# Fitting a helical minibinder to a lipocalin-like protein

A surface of strands and loops that mixes aliphatic and aromatic groups with amides and charges sets a binder two tasks: covering the nonpolar patches, and finding partners for the polar groups it takes out of water. Such was the site on this lipocalin-like domain-containing protein from Flavobacteriaceae. All structures and changes in binding described here came from computation, not experiment.

Target sequence: MSTHFKINKLLFFSLAIVLLASCNTQVNSKNKNQDPLQGVWKLDAFYTLANSDTIVKNYNKVQHKMYLNGHVLWNADTDENGVDWSGYGTYSFKNDTITETLTSTSKSMKSDVNTYVIPIDFKVNSYKQVNTYYRNDTVFKNIEIFTKID

Starting binder, 93 residues: MSELERIELEAVLRTISGQGGEIPEEVEGSEVVRQLRRELAEVYEAEGQQRQALWQALVPAAYWLRKGMSLDEIAEALRREIASARRARRARR

Computed backbone of the complex, before any changes:
Amino acid sequence: MSTHFKINKLLFFSLAIVLLASCNTQVNSKNKNQDPLQGVWKLDAFYTLANSDTIVKNYNKVQHKMYLNGHVLWNADTDENGVDWSGYGTYSFKNDTITETLTSTSKSMKSDVNTYVIPIDFKVNSYKQVNTYYRNDTVFKNIEIFTKID
Amino acid sequence: MSELERIELEAVLRTISGQGGEIPEEVEGSEVVRQLRRELAEVYEAEGQQRQALWQALVPAAYWLRKGMSLDEIAEALRREIASARRARRARR
Repeated sequence: MSTHFKINKLLFFSLAIVLLASCNTQVNSKNKNQDPLQGVWKLDAFYTLANSDTIVKNYNKVQHKMYLNGHVLWNADTDENGVDWSGYGTYSFKNDTITETLTSTSKSMKSDVNTYVIPIDFKVNSYKQVNTYYRNDTVFKNIEIFTKID
Repeated sequence: MSELERIELEAVLRTISGQGGEIPEEVEGSEVVRQLRRELAEVYEAEGQQRQALWQALVPAAYWLRKGMSLDEIAEALRREIASARRARRARR
């Protein structure tokens, strides 16, 4: 075995390391800049306002959301009416607004409408989701607070 | 709306609290609740969806009663909500 052959193997190894380091830097930079929602989120509170009055409080609802590489998956415990709630699809996050397009859901979520536009108040490790709707001159807001657990 | 229907609607709405996410057992047998469930069955096939839709209709209605809206106005608002849901279902067919 010549020393020449061993030296050549070391040169190939060094060159490969440089290329891998460059790729890793690019991938990490893109992930950090494009997706602050990536992670696992737990529902901490659900409540409804009618104008400024709280008319619904539900702190016992168990729900999780996972956001990963443009995909969303969420699941809740079976509710008090025996209804299951779950969804899978794709998402984007721009201008403090989540857009979810669901392609696989529980029976409760089956609908011709599969795209949900969700404005949020985003913090580092929590967000508040507010859905505003109107009935009979009353402004209703459904409010969900999520906390990042991973 | 008849006087009996008005009395029953008021009794139902005064039992709704906005917690628990379900209709109390003591009002499930009332004719007002049964009529609303029959109408929702024309919109939603799953029983759980019917119960959830009923809850979501009655909680705002109970709020309006507490804020002084008349029972006739509340009944009309409930009828409009159900009629809107029926139109949306027919349009999807």

Each variant was built on, and compared with, the template, meaning the best design up to that point.

## 1. Q49->T and R80->G

The Q49->T, R80->G variant was predicted to bind far more weakly than the template. Binder Q49, on helix 3, had grazed target V83, K107 and S108, while R80, on helix 4, had hydrogen-bonded to target N136. Glycine removes that donor and tends to loosen helices, which may have mattered, but the variant had no reliable pose to inspect.

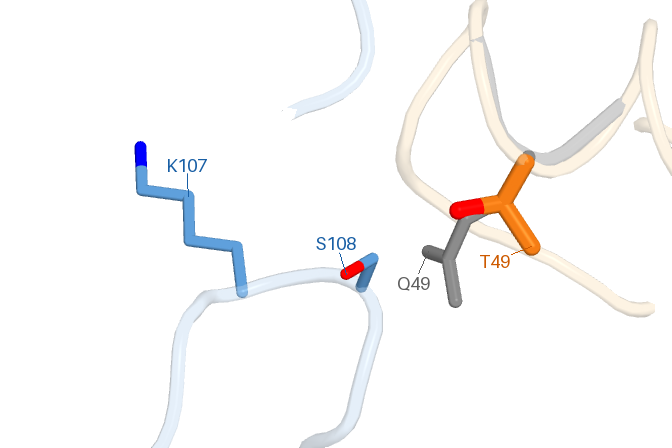
Q49->T near target K107 and S108, with the old side chain gray, the new one orange and target residues blue. Here and below, any dashes link polar atoms that lie close in one sampled model; a bond that most other predictions lack is treated as absent in the text.

## 2. R51->Q and R92->K

With R51->Q and R92->K, the modelled interaction was disfavored. Binder R51 had rested against target N81, which the shorter glutamine only brushed, and K92 lost the arginine's faint contact with target D112. The binder shifted, giving up hydrogen bonds from its G21 to target N81 and from its Y63 to the target A50 backbone. Those losses may have outweighed some new packing.

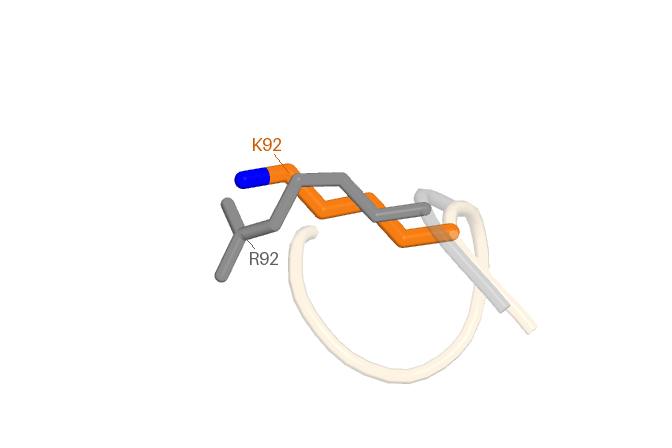
R92->K, with no target residue near enough to be drawn.

## 3. K67->E and R92->W

It seemed that K67->E and R92->W left predicted affinity much lower. Binder K67, on helix 3, had formed a salt bridge with target D53, a pairing glutamate cannot reproduce. Tryptophan also put a bulky ring where R92 had skimmed target D112. No convincing pose emerged, so neither explanation could be checked.

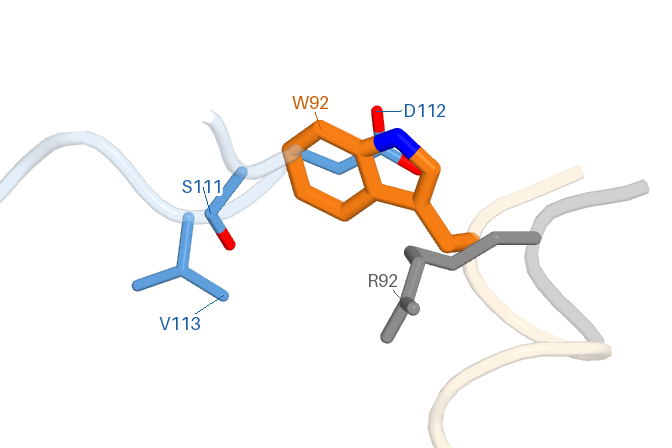
R92->W beside target S111, D112 and V113.

## 4. M69->S and R92->K

Introduced together, M69->S and R92->K severely compromised computed affinity. The binder's loop residue M69 had only grazed target N136, and R92 target D112, yet the variant could not be placed with confidence. Such light contacts did not explain the size of the loss.

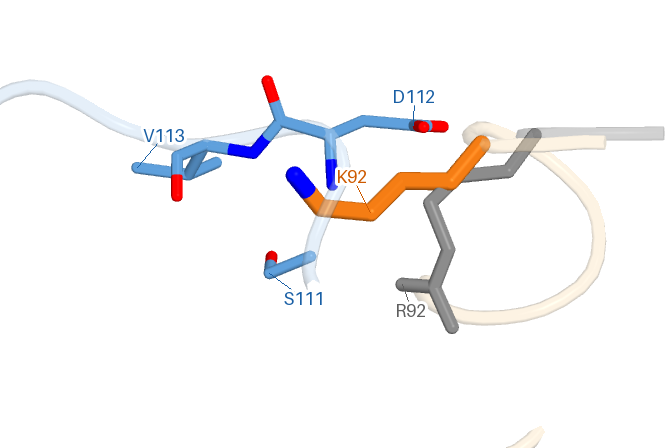
R92->K beside target S111, D112 and V113.

## 5. R51->W and Y63->R

For the binder carrying R51->W and Y63->R, predicted association was strongly disfavored. Binder Y63 had packed against target A50, D53 and I55 while hydrogen-bonding to D53 and the A50 backbone. A flexible arginine probably could not replace that ring and hydroxyl, although tryptophan also altered the contact R51 had made with target N81. No dependable pose was found.

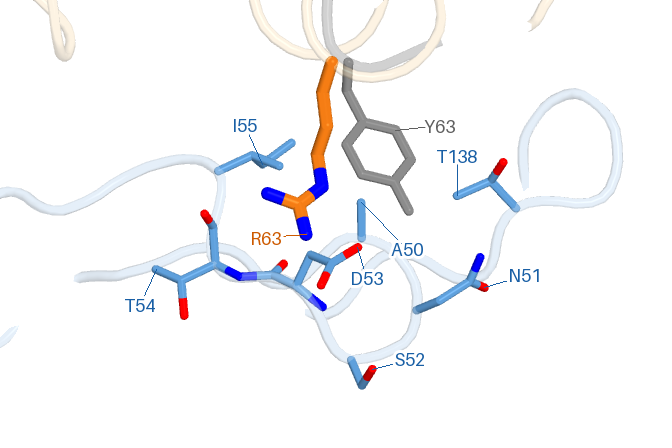
Y63->R among target A50, N51, D53, I55 and T138.

## 6. A46->D, V59->L and R89->E

The effect of A46->D, V59->L and R89->E on modelled engagement was an improvement. On binder helix 3, V59 had covered target I55, and leucine reached V56 as well, a natural aliphatic match. The loop residue D46 came lightly against target K107, an opposite charge, while position 89 stayed clear of the target.

The binder also repositioned, with its Q52 hydrogen-bonding to target N81 and its Y63 packing against target T138. No single substitution could be credited, and all three entered the template.

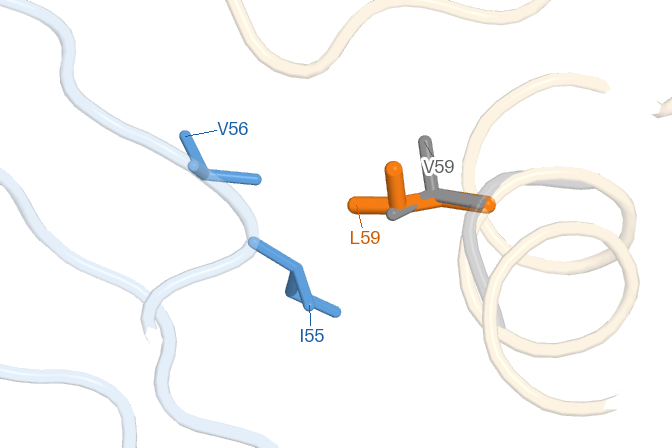
V59->L beside target I55 and V56.

## 7. Q19->D, A57->P and K67->R

The Q19->D, A57->P, K67->R variant was predicted to bind much more weakly, and had no trustworthy pose. Binder Q19 and A57 had lightly touched target K57 and R135, respectively. Proline lacks a backbone NH and may have distorted helix 3. Arginine kept the charge of K67, but perhaps not the geometry of its salt bridge to target D53.

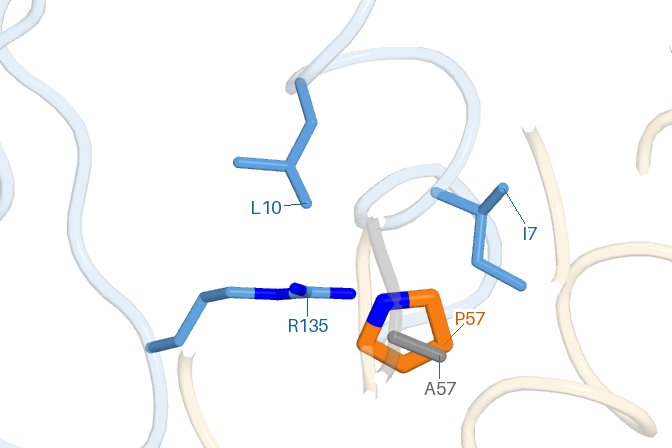
A57->P with target I7, L10 and R135.

## 8. Q49->R, L59->T and R79->E

Under Q49->R, L59->T and R79->E, the computed interaction was essentially unaffected, so the template was kept. Binder R49 lay more closely against target V83 and S108 than glutamine had, T59 still covered target I55 and V56, and position 79 remained out of contact. A shift removed the contacts gained by binder Q52 and Y63 in variant 6, so gains and losses may have cancelled.

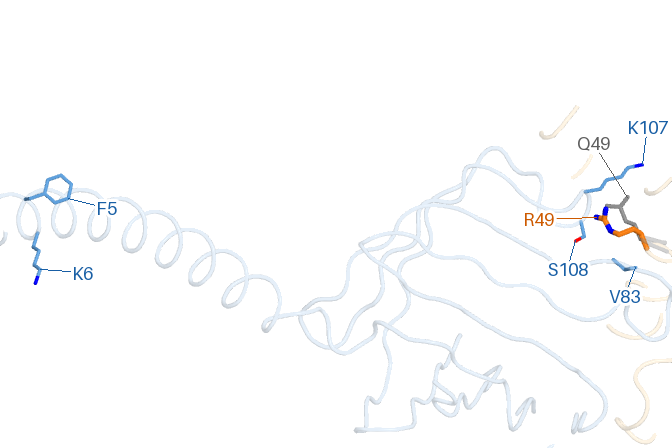
Q49->R near target V83, K107 and S108.

## 9. Q52->H and P60->A

Q52->H and P60->A appeared to leave predicted affinity higher, and both were carried forward. Binder Q52 had hydrogen-bonded to target N81. Histidine, both aromatic and polar, instead packed against target W85, F12 and F13 and hydrogen-bonded to the backbone of the two phenylalanines.

Alanine kept the proline's contacts with target R135 and F140, and may have regularized helix 3. In the shifted pose, binder Y63 gained a hydrogen bond to target N51, while L59 left target I55 and W64 left target F140.

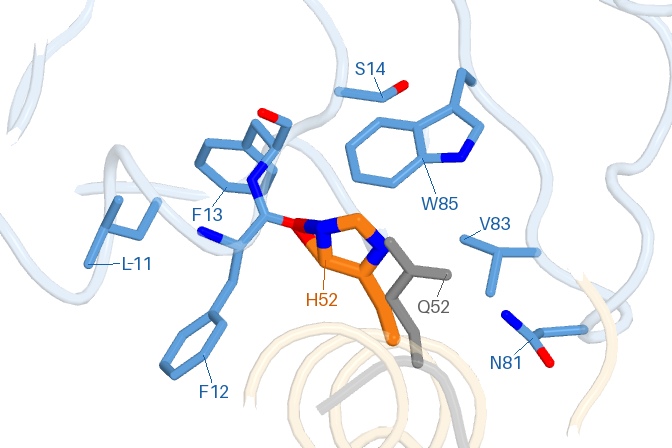
Q52->H among target F12, F13, N81 and W85.

## 10. E22->N and A57->F

Introduced into the binder, E22->N and A57->F improved modelled affinity, and both joined the template. Loop position 22 still lay against target E80, now without a like charge. Where A57 had scarcely reached target R135, phenylalanine packed against it, plausibly because aromatic faces suit arginine. Binder Q56 and A60 lost contacts with R135, and binder E81 traded its salt bridge there for a hydrogen bond to the target N136 backbone.

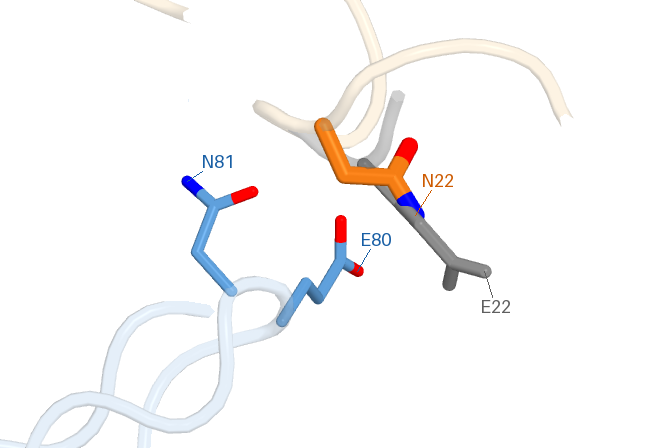
E22->N beside target E80 and N81.

## 11. Q49->E and Y63->F

For the binder carrying Q49->E and Y63->F, predicted association was disfavored. Binder Q49 had by then been hydrogen-bonding to the target S108 backbone, and glutamate lost that bond. Phenylalanine still packed against target A50, D53 and T138, but lost I55 and, lacking a hydroxyl, the hydrogen bonds to A50, N51 and D53.

Binder Q56 also lost its bond to target Y133. A new salt bridge from binder D46 to target K107 apparently did not compensate.

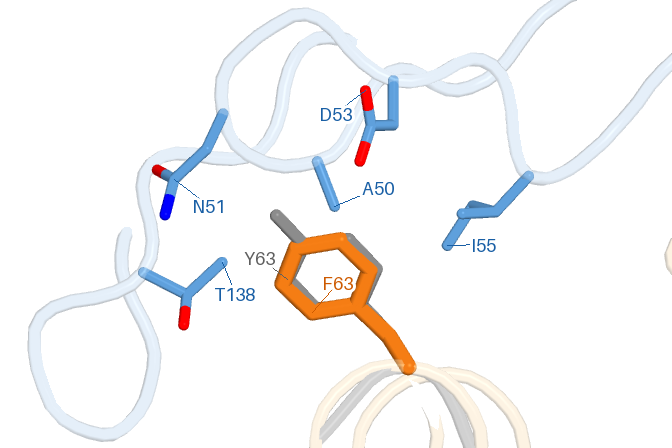
Y63->F among target A50, N51, D53, I55 and T138.

## 12. N22->E and G48->D

With N22->E and G48->D, modelled engagement was comparable to the template's, and neither was adopted. Binder E22 lay against target E80 as asparagine had. At position 48 on helix 3, aspartate packed against target V83 and S108, where glycine had only grazed V83. Either the new packing offset the restored charge, or neither mattered much.

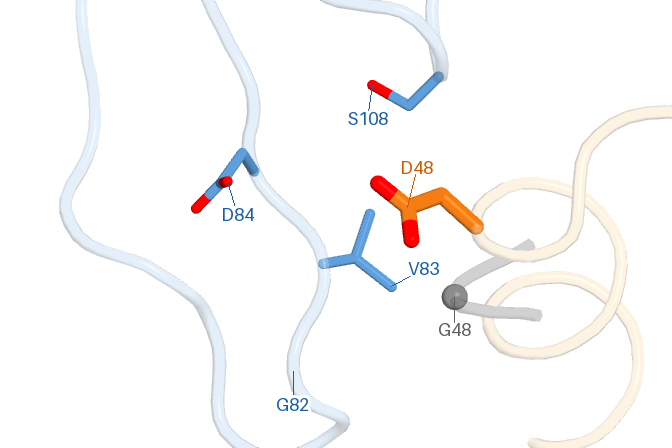
G48->D near target G82, V83, D84 and S108.

## 13. R51->Q, E81->D and R93->Q

The R51->Q, E81->D, R93->Q variant was predicted to bind more weakly. Binder position 51 still packed against target N81, and position 93 still skimmed target D112. The shorter D81 formed a salt bridge with target R135, but gave up the glutamate's packing there and its bond to the target N136 backbone. That exchange did not clearly explain the decline, and R51->Q had also featured in variant 2.

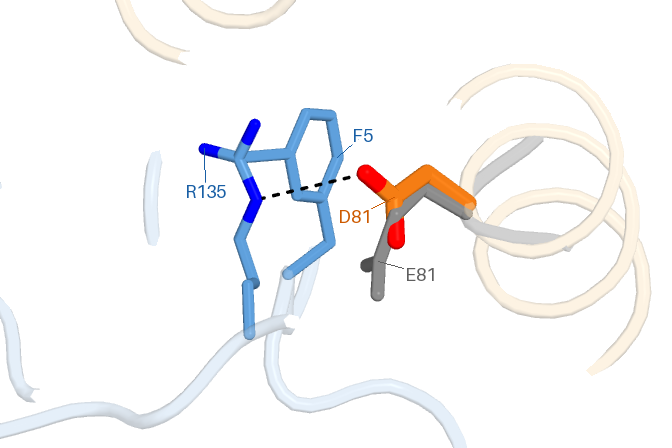
E81->D with target F5 and R135.

## 14. Q49->E and R66->V

Under Q49->E and R66->V, the computed interaction was heavily disfavored. Binder position 49 lost its bond to the target S108 backbone, position 66 lost its light touch on target I55, and neither kept a steady contact. As the binder moved, its Q56 switched from target Y133 to R135. Valine's poor fit to helices may have added to the cost.

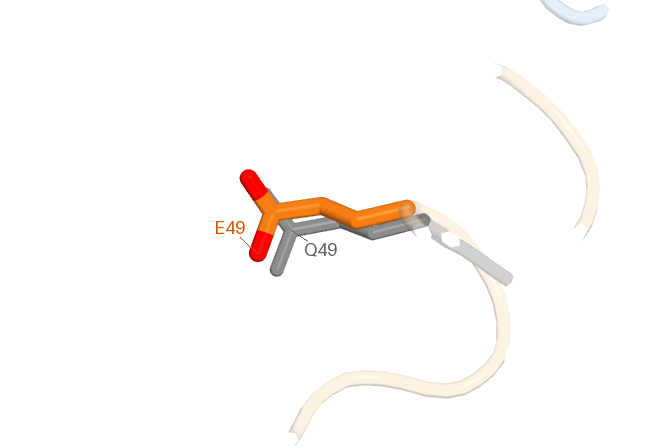
Q49->E, with no target residue within drawing range.

## 15. Q49->Y, E81->S and R92->Q

Q49->Y, E81->S and R92->Q seemed to leave predicted affinity where it was, and the template stood. Binder Y49 exchanged the bond to target S108 for packing against target W85, while S81 only brushed target R135 and N136. R92 had hydrogen-bonded to target S111 and the K110 backbone, whereas glutamine bonded to target K6. Binder I23 gained a backbone hydrogen bond to target N81, so new contacts may have balanced the old.

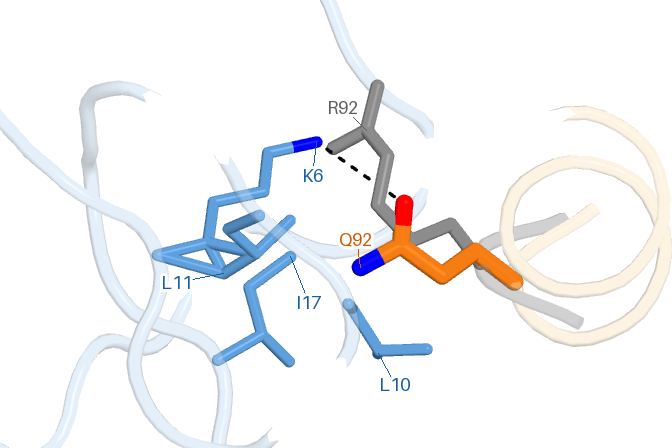
R92->Q with target K6, L10, L11 and I17.

## The resulting design

Variant 10 was the best overall, with far stronger predicted binding than the starting binder and a confidently modelled interface. It carried E22->N, A46->D, Q52->H, A57->F, V59->L, P60->A and R89->E. In its model, binder L59 again covered target I55, and H52 kept its packing on target W85 but not on F12 or F13.

Final sequence: MSELERIELEAVLRTISGQGGNIPEEVEGSEVVRQLRRELAEVYEDEGQQRHALWQFLLAAAYWLRKGMSLDEIAEALRREIASARRAERARR

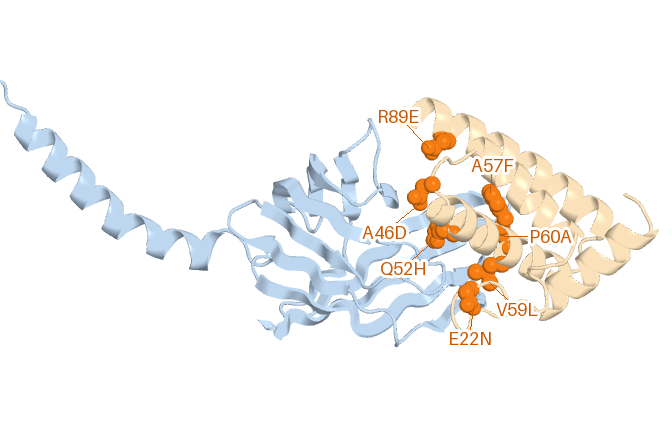
The final complex, with the target pale blue, the binder pale orange and side chains that differ from the start as orange spheres.

## What the target wants from a binder

The predictions favored an interface carried by binder helix 3. At its core were a tyrosine at 63, offering ring and hydroxyl to target A50, N51, D53 and I55, and a lysine at 67, paired with target D53. They also favored rings at 52 and 57, against target W85 and R135, and a small helix-forming residue at 60, against target F140. Leucine at 59 suited target I55 and V56, though threonine was tolerated.

Binder R51 against target N81, and R80 and the never-varied W64 against target N136, supported this core. Positions 22, 81 and 92 accepted alternatives in some combinations, and position 49 accepted arginine or tyrosine.

The predictions argued against replacing binder Y63, K67 or R51, and against glutamate at 49 or helix-unfriendly residues at 57, 66 and 80. Because every variant combined substitutions, these preferences remained inferences about individual positions.